User: The target is a SAV_6107 family HEPN domain-containing protein from Streptomyces, possibly just one domain of it.

Target sequence: MPAVQDLLDQAHYGLESASELDNPMAQYAEIHLAALRTAAAVLAALGRPEPTPRRRARIRSAWEVLPEIAPELSEFAEYFGRTARKRARAEAGIPGTVDAHDLEDIRYFTTLFLQRVESLDAIQNPPAVREAGSGNGATAMRRSS

Starting minibinder, 63 residues: METKEELLERALNKAMEYLLEASEEGKVSASLADRLFRIAFAVAAKGGDEEEAERKMKEVLKQ

Co-folded model of the target and the binder:
Amino acid sequence: MPAVQDLLDQAHYGLESASELDNPMAQYAEIHLAALRTAAAVLAALGRPEPTPRRRARIRSAWEVLPEIAPELSEFAEYFGRTARKRARAEAGIPGTVDAHDLEDIRYFTTLFLQRVESLDAIQNPPAVREAGSGNGATAMRRSS
Amino acid sequence: METKEELLERALNKAMEYLLEASEEGKVSASLADRLFRIAFAVAAKGGDEEEAERKMKEVLKQ
């Protein structure tokens, strides 16, 4: 789907351009935004309609929803869920929140997350295509880089 | 008196809820996601509140 690819393209761009920002908090925030765009791509590709309005009964973070939709991404959801507080503190301007190790760490995990999502069969072979009987077998490219 | 940290978390959760709802209607776009996330970041950075973030996000959803 075009929306999924656009989100992944924007995630790549943000991840690669973050180092051009002037301060580590801005860089951290931009890299985390790339992770959010990657998660949004998963929701766009794999999100399951919830016909009941009851899903509002409990507010859930993005990182709590992701494992339910894509269990193979649980380790990334755990990681980003645990870093969400540090990211939020950085966005709020709390001094000393982000150092060079934090930046290397989030850049590493965001890169892996993006690569893992791009290799998912559902991303390579969207449900609309699969429901139409996609029988060419080799359409999905499971590429790592 | 919530912290900026708490505000950002709630605003991002709201943005993702809107994106999930839009996904159910086939209306997610990269532009929509970017605008919602940046609203969350901007409102939290300036010390706004969750209602301000929601109001701005709803404006975006109207297109």

What is the site like?

Advisor: It is mostly helical. Nonpolar target residues such as Leu33, Leu36, Ala40 and Leu43 lie among charged ones such as Glu30, Arg37 and Glu91, and loops around Arg48 and Arg60 also contribute. All structures and outcomes here are computed rather than measured, with each effect drawn from a comparison of predicted interfaces. Each mutant is made from and judged against the incumbent, the best design so far.

User: Would swapping the starting design for the Phe37Leu mutant improve binding?

Advisor: No, it is a predicted setback. The edit replaces an aromatic ring in binder helix 2 with a smaller, branched side chain. Neither design has a reliable placement on the target, so contacts cannot explain the loss.

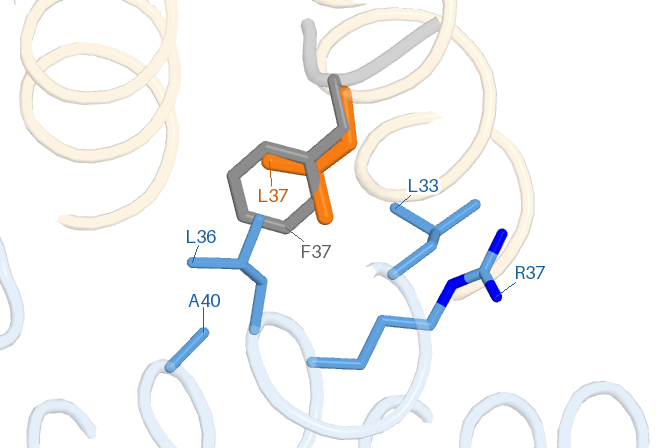
Phe37Leu is shown with the old side chain gray, the new one orange, and target Leu33, Leu36, Arg37 and Ala40 blue. Throughout, dashed lines are the polar contacts of just the one model drawn; the text follows the consensus of the predictions, so the two can differ.

User: Is it true that Glu24Asp would leave binding unaffected?

Advisor: Yes, predicted binding is essentially unaffected. This helix 1 edit shortens the side chain and keeps its charge, and the binder's placement stays uncertain.

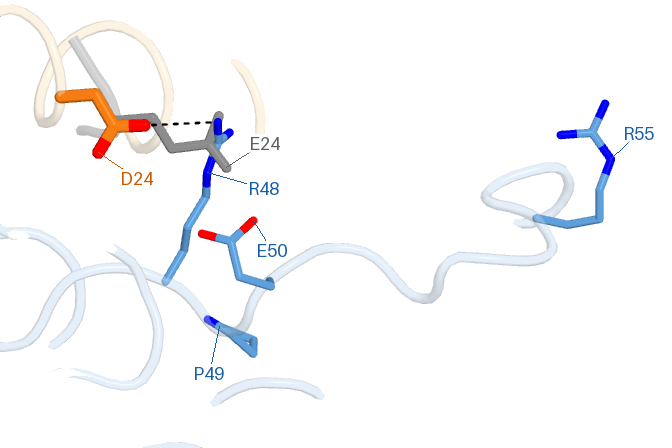
Glu24Asp is shown with target Arg48, Pro49, Glu50 and Arg55.

User: We are deciding which designs to keep, so should Val28Ile bind worse than the incumbent?

Advisor: No, it is predicted to bind better, and it becomes the incumbent. The binder now takes a definite position, with Ile28 in its loop resting against target Ala3. The extra carbon may improve nonpolar packing, though there are no dependable earlier contacts to compare.

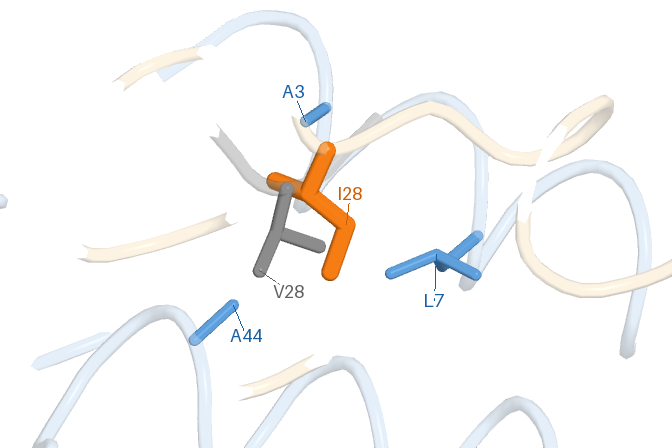
Val28Ile appears with target Ala3, Leu7 and Ala44.

User: Is the Leu19Gln mutant a weaker or stronger partner?

Advisor: Weaker, the prediction suggests. Leu19 in binder helix 1 only grazes target Ala40, yet with glutamine the placement becomes uncertain. A polar amide may be a poor substitute at the edge of a nonpolar patch.

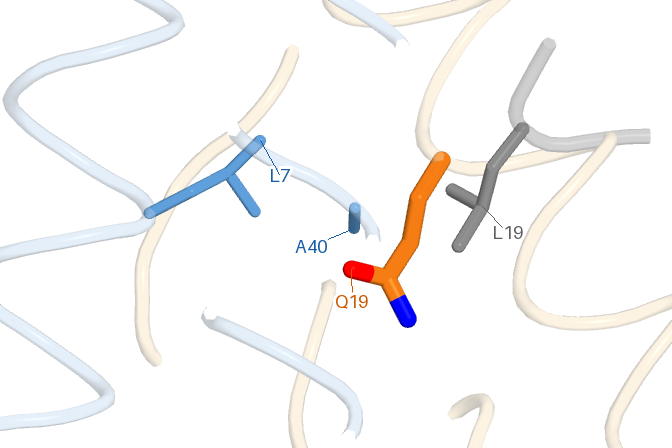
Leu19Gln appears with target Leu7 and Ala40.

User: Would switching to Phe41His improve our hit?

Advisor: No, it is modelled as a setback. Phe41 in binder helix 2 lies against target Leu33 and Glu91, while the mutant has no clear binding arrangement. The smaller, more polar ring probably covers that leucine less well.

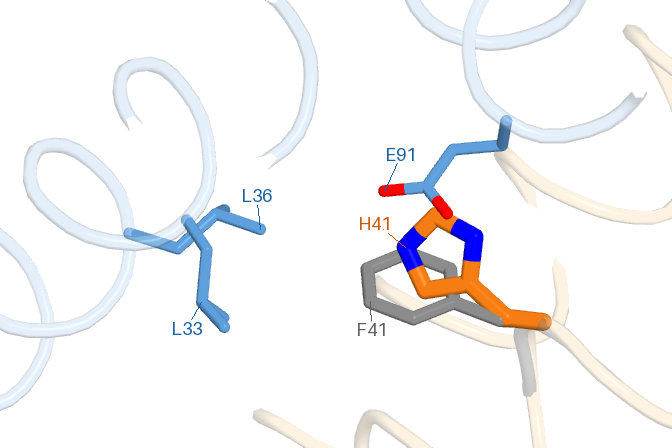
Phe41His is laid onto the earlier design's pose, with target Leu33, Leu36 and Glu91.

User: Would Asp34Tyr leave binding as it is?

Advisor: No, predicted binding drops sharply. Asp34 in binder helix 2 forms a salt bridge with target Arg37, and the mutant cannot be placed reliably. Losing the negative charge, adding a bulky ring, or both could be responsible.

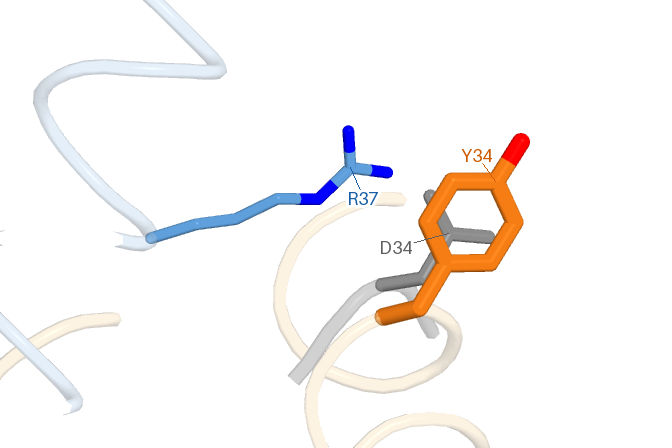
Asp34Tyr is laid onto the earlier design's pose, with target Arg37.

User: Should Ala30Ile bind worse than the incumbent?

Advisor: Yes, it is expected to bind worse. Ala30 in binder helix 2 nestles against target Asp6, Leu7 and Gln10, and isoleucine leaves the pose unresolved. There may be too little room for a branched side chain.

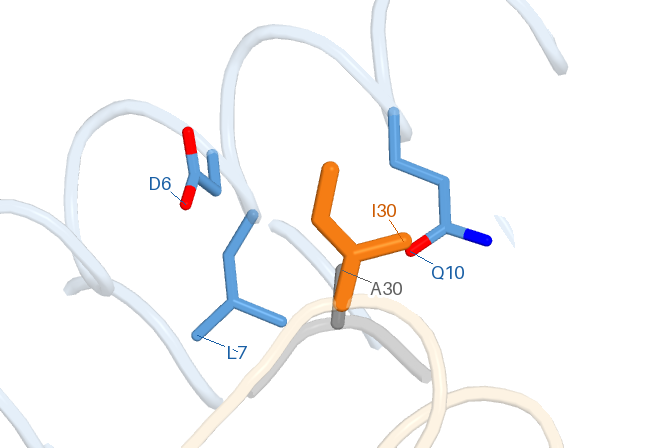
Ala30Ile is shown with target Asp6, Leu7 and Gln10.

User: Does Phe41Tyr make a weaker or stronger partner?

Advisor: Apparently neither, as modelled, so the incumbent stays. Tyrosine keeps the contacts with target Leu33 and Glu91, suggesting that a six-membered ring suits this spot with or without a hydroxyl. Elsewhere, binder Leu8 meets target Glu91, binder Glu24 meets target Arg48, and binder Ile28 trades target Ala3 for Ala44, with no net benefit.

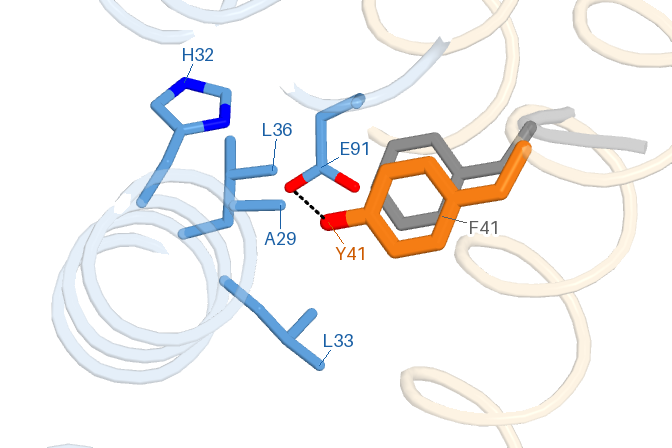
Phe41Tyr is shown with target His32, Leu33, Leu36 and Glu91.

User: With Val28Ile now in place, would Phe37Leu be an improvement?

Advisor: No, it is again a predicted setback. Binder Phe37 lies across target Leu33, Leu36 and Arg37, whereas the mutant lacks a dependable pose. Leucine probably cannot span the surface that the flat ring covers.

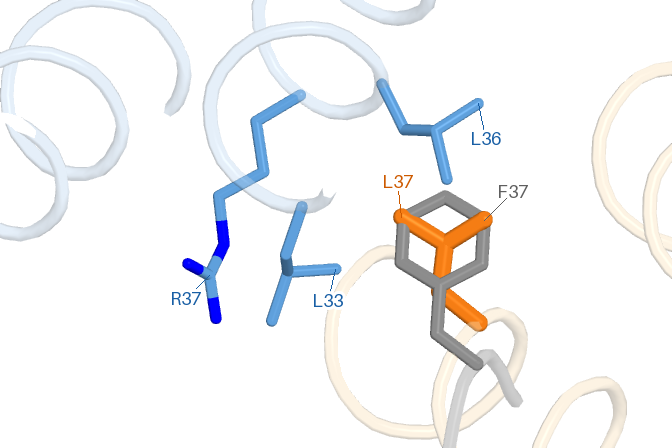
Phe37Leu appears with target Leu33, Leu36 and Arg37.

User: Is it true that Glu5Phe would make no difference?

Advisor: No, computed binding falls steeply. Glu5 in binder helix 1 touches target Arg85 and Ala88, and with phenylalanine the placement is uncertain. An acidic side chain may suit this arginine-rich stretch better, although no salt bridge is predicted.

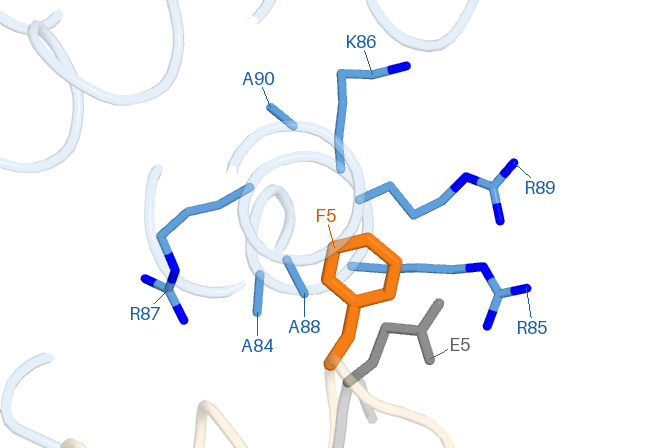
Glu5Phe is laid onto the earlier design's pose, with target Arg85, Ala88 and Arg89.

User: Should we expect Ile28Trp to bind worse than the incumbent?

Advisor: Yes, far worse in the prediction. Binder Ile28 contacts target Ala3, but the mutant finds no convincing position. Since isoleucine beats both valine and tryptophan, this loop site seems to favor a medium-sized nonpolar group.

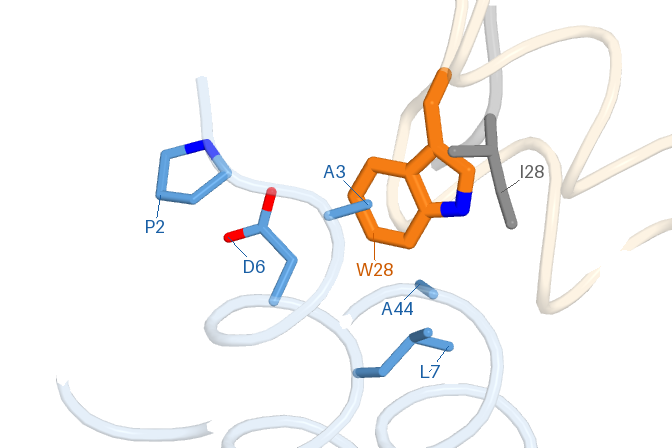
Ile28Trp appears with target Ala3, Asp6, Leu7 and Ala44.

User: Is Met16Trp a weaker or stronger partner for the target?

Advisor: Stronger, by prediction, and the edit is carried forward. Met16 in binder helix 1 contacts target Ala39, Ala40, Leu43 and Ala62. Tryptophan keeps these and reaches target Ser61 and Val65, so its broad ring plausibly fills space left by the small side chains there.

Binder Leu20 also gains target Val65, and binder Ser23 gains target Leu43. Binder Glu5 shifts from target Arg85 to Arg89, while binder Ile28 leaves target Ala3, so that contact looks dispensable.

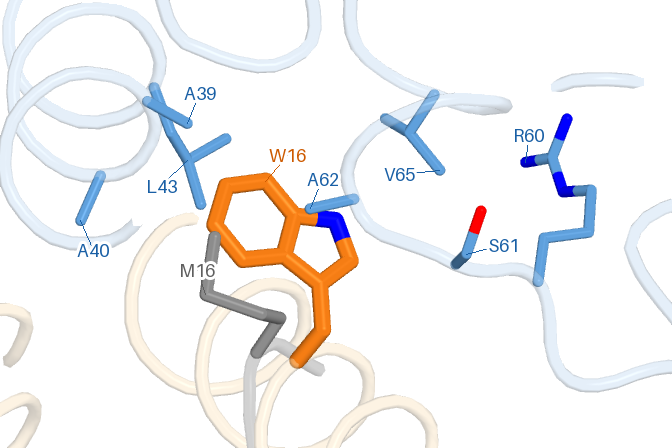
Met16Trp is shown with target Ala39, Ala40, Leu43, Ser61, Ala62 and Val65.

User: Would replacing the incumbent with the Glu9Tyr mutant help?

Advisor: No, it is a large predicted setback. Glu9 in binder helix 1 only brushes target Ala84, Arg85 and Ala88, yet tyrosine leaves the pose in doubt. Such light contacts do not explain the size of the loss, though crowding or lost charge may contribute.

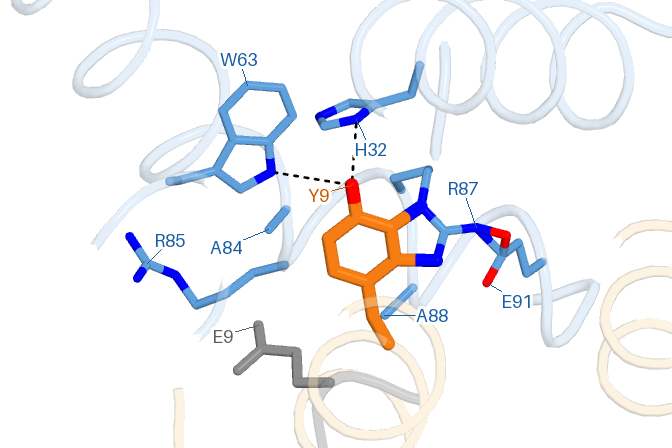
Glu9Tyr is shown with target Ala84, Arg85 and Ala88.

User: Would binding be unaffected by Trp16Asn?

Advisor: No, it is predicted to drop greatly. Binder Trp16 spans the target patch that includes Ala39, Leu43, Ala62 and Val65, and the mutant has no reliable placement. Small, polar asparagine presumably leaves much of that nonpolar surface uncovered.

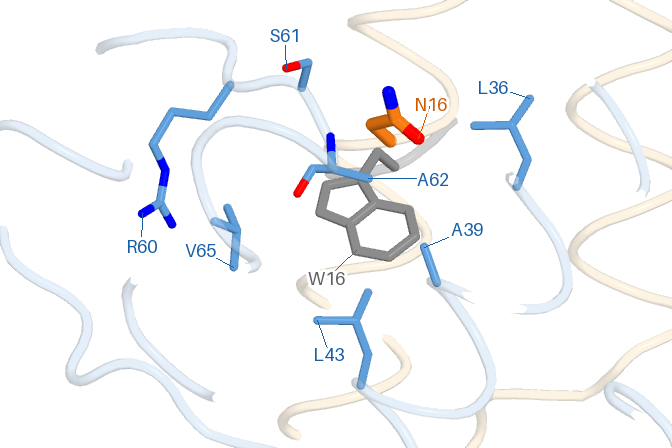
Trp16Asn appears with target Ala39, Leu43, Ala62 and Val65.

User: In choosing what to keep, should we expect Arg38Ser to bind worse?

Advisor: Yes, it is modelled as worse than the incumbent. Neither arginine nor serine at this binder helix 2 position touches the target consistently, so the contacts offer no explanation. Serine's lower tendency to form helices is one possibility.

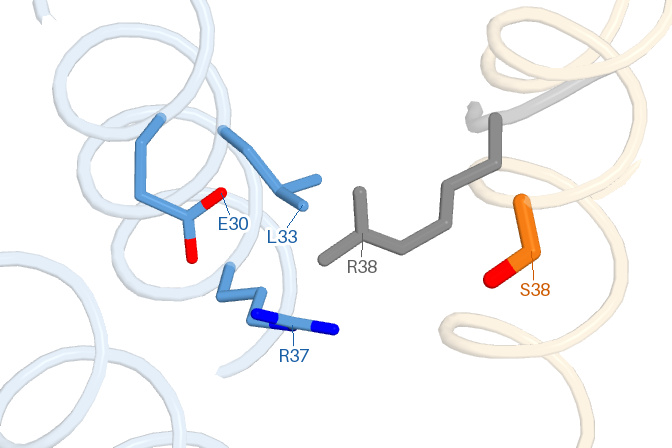
Arg38Ser appears with target Glu30, Leu33 and Arg37.

User: Is the Ala30Ser mutant weaker or stronger?

Advisor: Weaker, it appears from the prediction. Both side chains touch target Asp6 and Leu7, so no lost contact accounts for it. With isoleucine also losing, the position may need something both small and nonpolar.

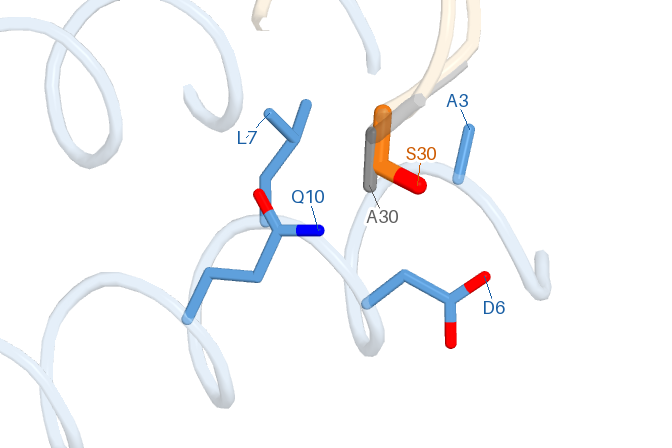
Ala30Ser is shown with target Ala3, Asp6, Leu7 and Gln10.

User: Would adopting Leu19Met improve our hit?

Advisor: No, the computed result is a setback. Binder Leu19 skims target Ala40 and Leu43, while methionine settles against Ala40 alone. Since glutamine loses here too, leucine's branched, nonpolar shape may matter more than direct contact.

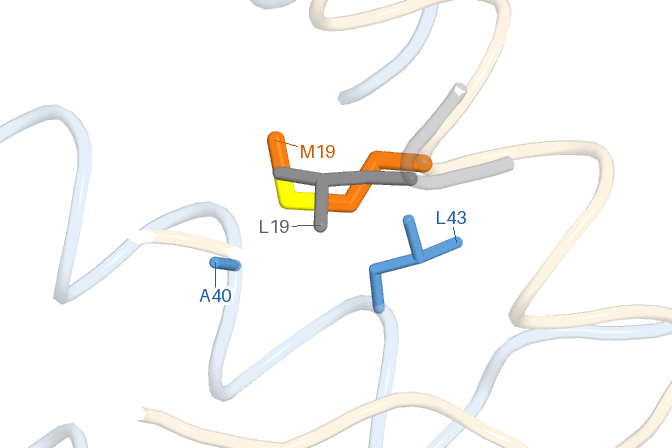
Leu19Met is shown with target Ala40 and Leu43.

User: Is it true that Ser23Phe would leave binding unchanged?

Advisor: No, predicted binding rises greatly, and this mutant becomes the incumbent. Ser23 in binder helix 1 touches only target Leu43. Phenylalanine also reaches target Ala44 and the loop residues Gly47, Arg48 and Pro49, probably covering surface beyond serine's reach. Helix 2 gains contacts as well, with binder Arg38 meeting target Leu33 and binder Phe41 meeting target His32 and Leu36.

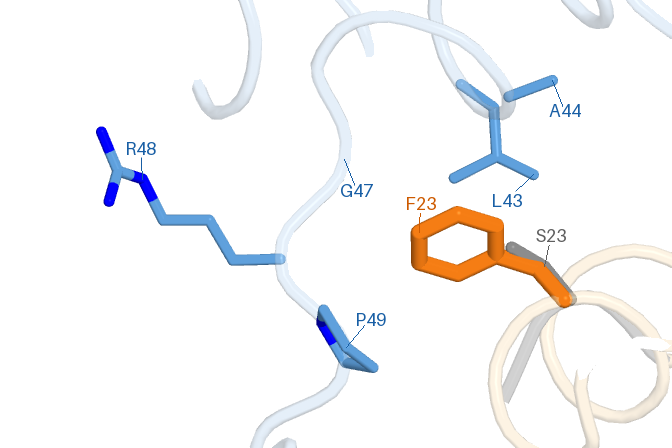
Ser23Phe appears with target Leu43, Ala44, Gly47, Arg48 and Pro49.

User: Is Leu8Tyr a weaker or stronger partner?

Advisor: Much weaker, according to the prediction. Leu8 in binder helix 1 rests against target Glu91, and the mutant has no well-defined pose. The longer, rigid ring may not fit there.

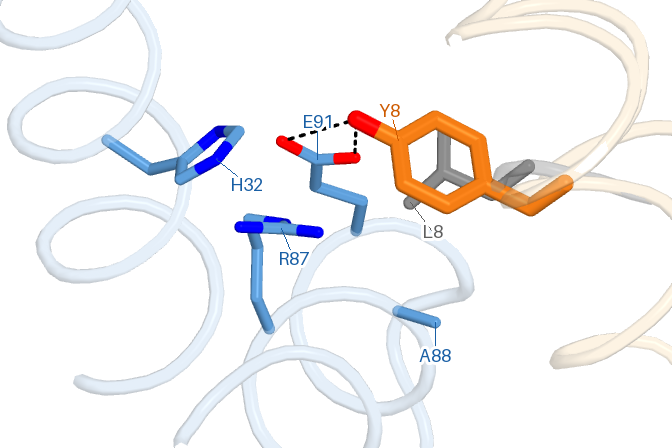
Leu8Tyr appears with target His32, Arg87, Ala88 and Glu91.

User: Which design is best overall?

Advisor: The one carrying Val28Ile, Met16Trp and Ser23Phe. It is predicted to bind far better than the start, with a confidently modelled interface.

Final sequence: METKEELLERALNKAWEYLLEAFEEGKISASLADRLFRIAFAVAAKGGDEEEAERKMKEVLKQ

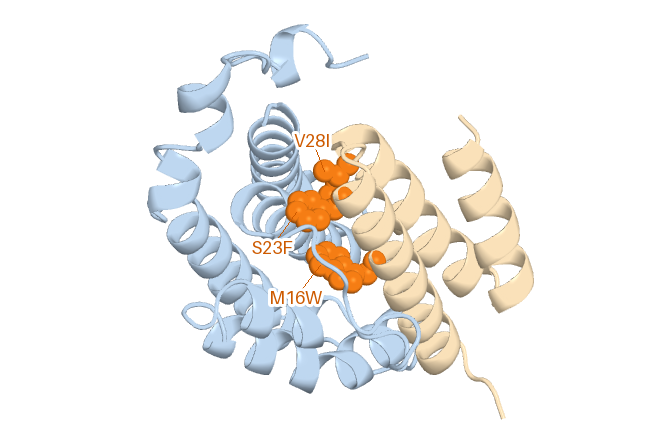
The final complex shows the target in pale blue and the binder in pale orange, with binder Trp16, Phe23 and Ile28 as orange spheres.

User: What does this target want from a binder?

Advisor: The predictions favor large aromatic side chains over its nonpolar patches. Binder Trp16 covers the area around target Ala39, Leu43 and Val65, and binder Phe23 extends that cover to the loop at target Pro49. Binder Phe37 and Phe41 lie against target Leu33 and Leu36, with tyrosine tolerated at 41.

Other binder positions favor less bulk: isoleucine at 28, which finally rests on target Leu43 and Ala44, leucine at 8 and 19, and alanine at 30. Charge appears useful too. In the final model, binder Asp34 forms a salt bridge with target Arg37, and binder Arg38 forms one with target Glu30 despite lying near the like charge of target Arg37. Binder Glu5 and Glu9 are also worth keeping.

The predictions argue against bulky rings at binder positions 5, 8, 9, 28 and 34, and against smaller or more polar replacements for the rings at 16, 37 and 41. Added size seems to pay where there is nonpolar target surface within reach and room to cover it.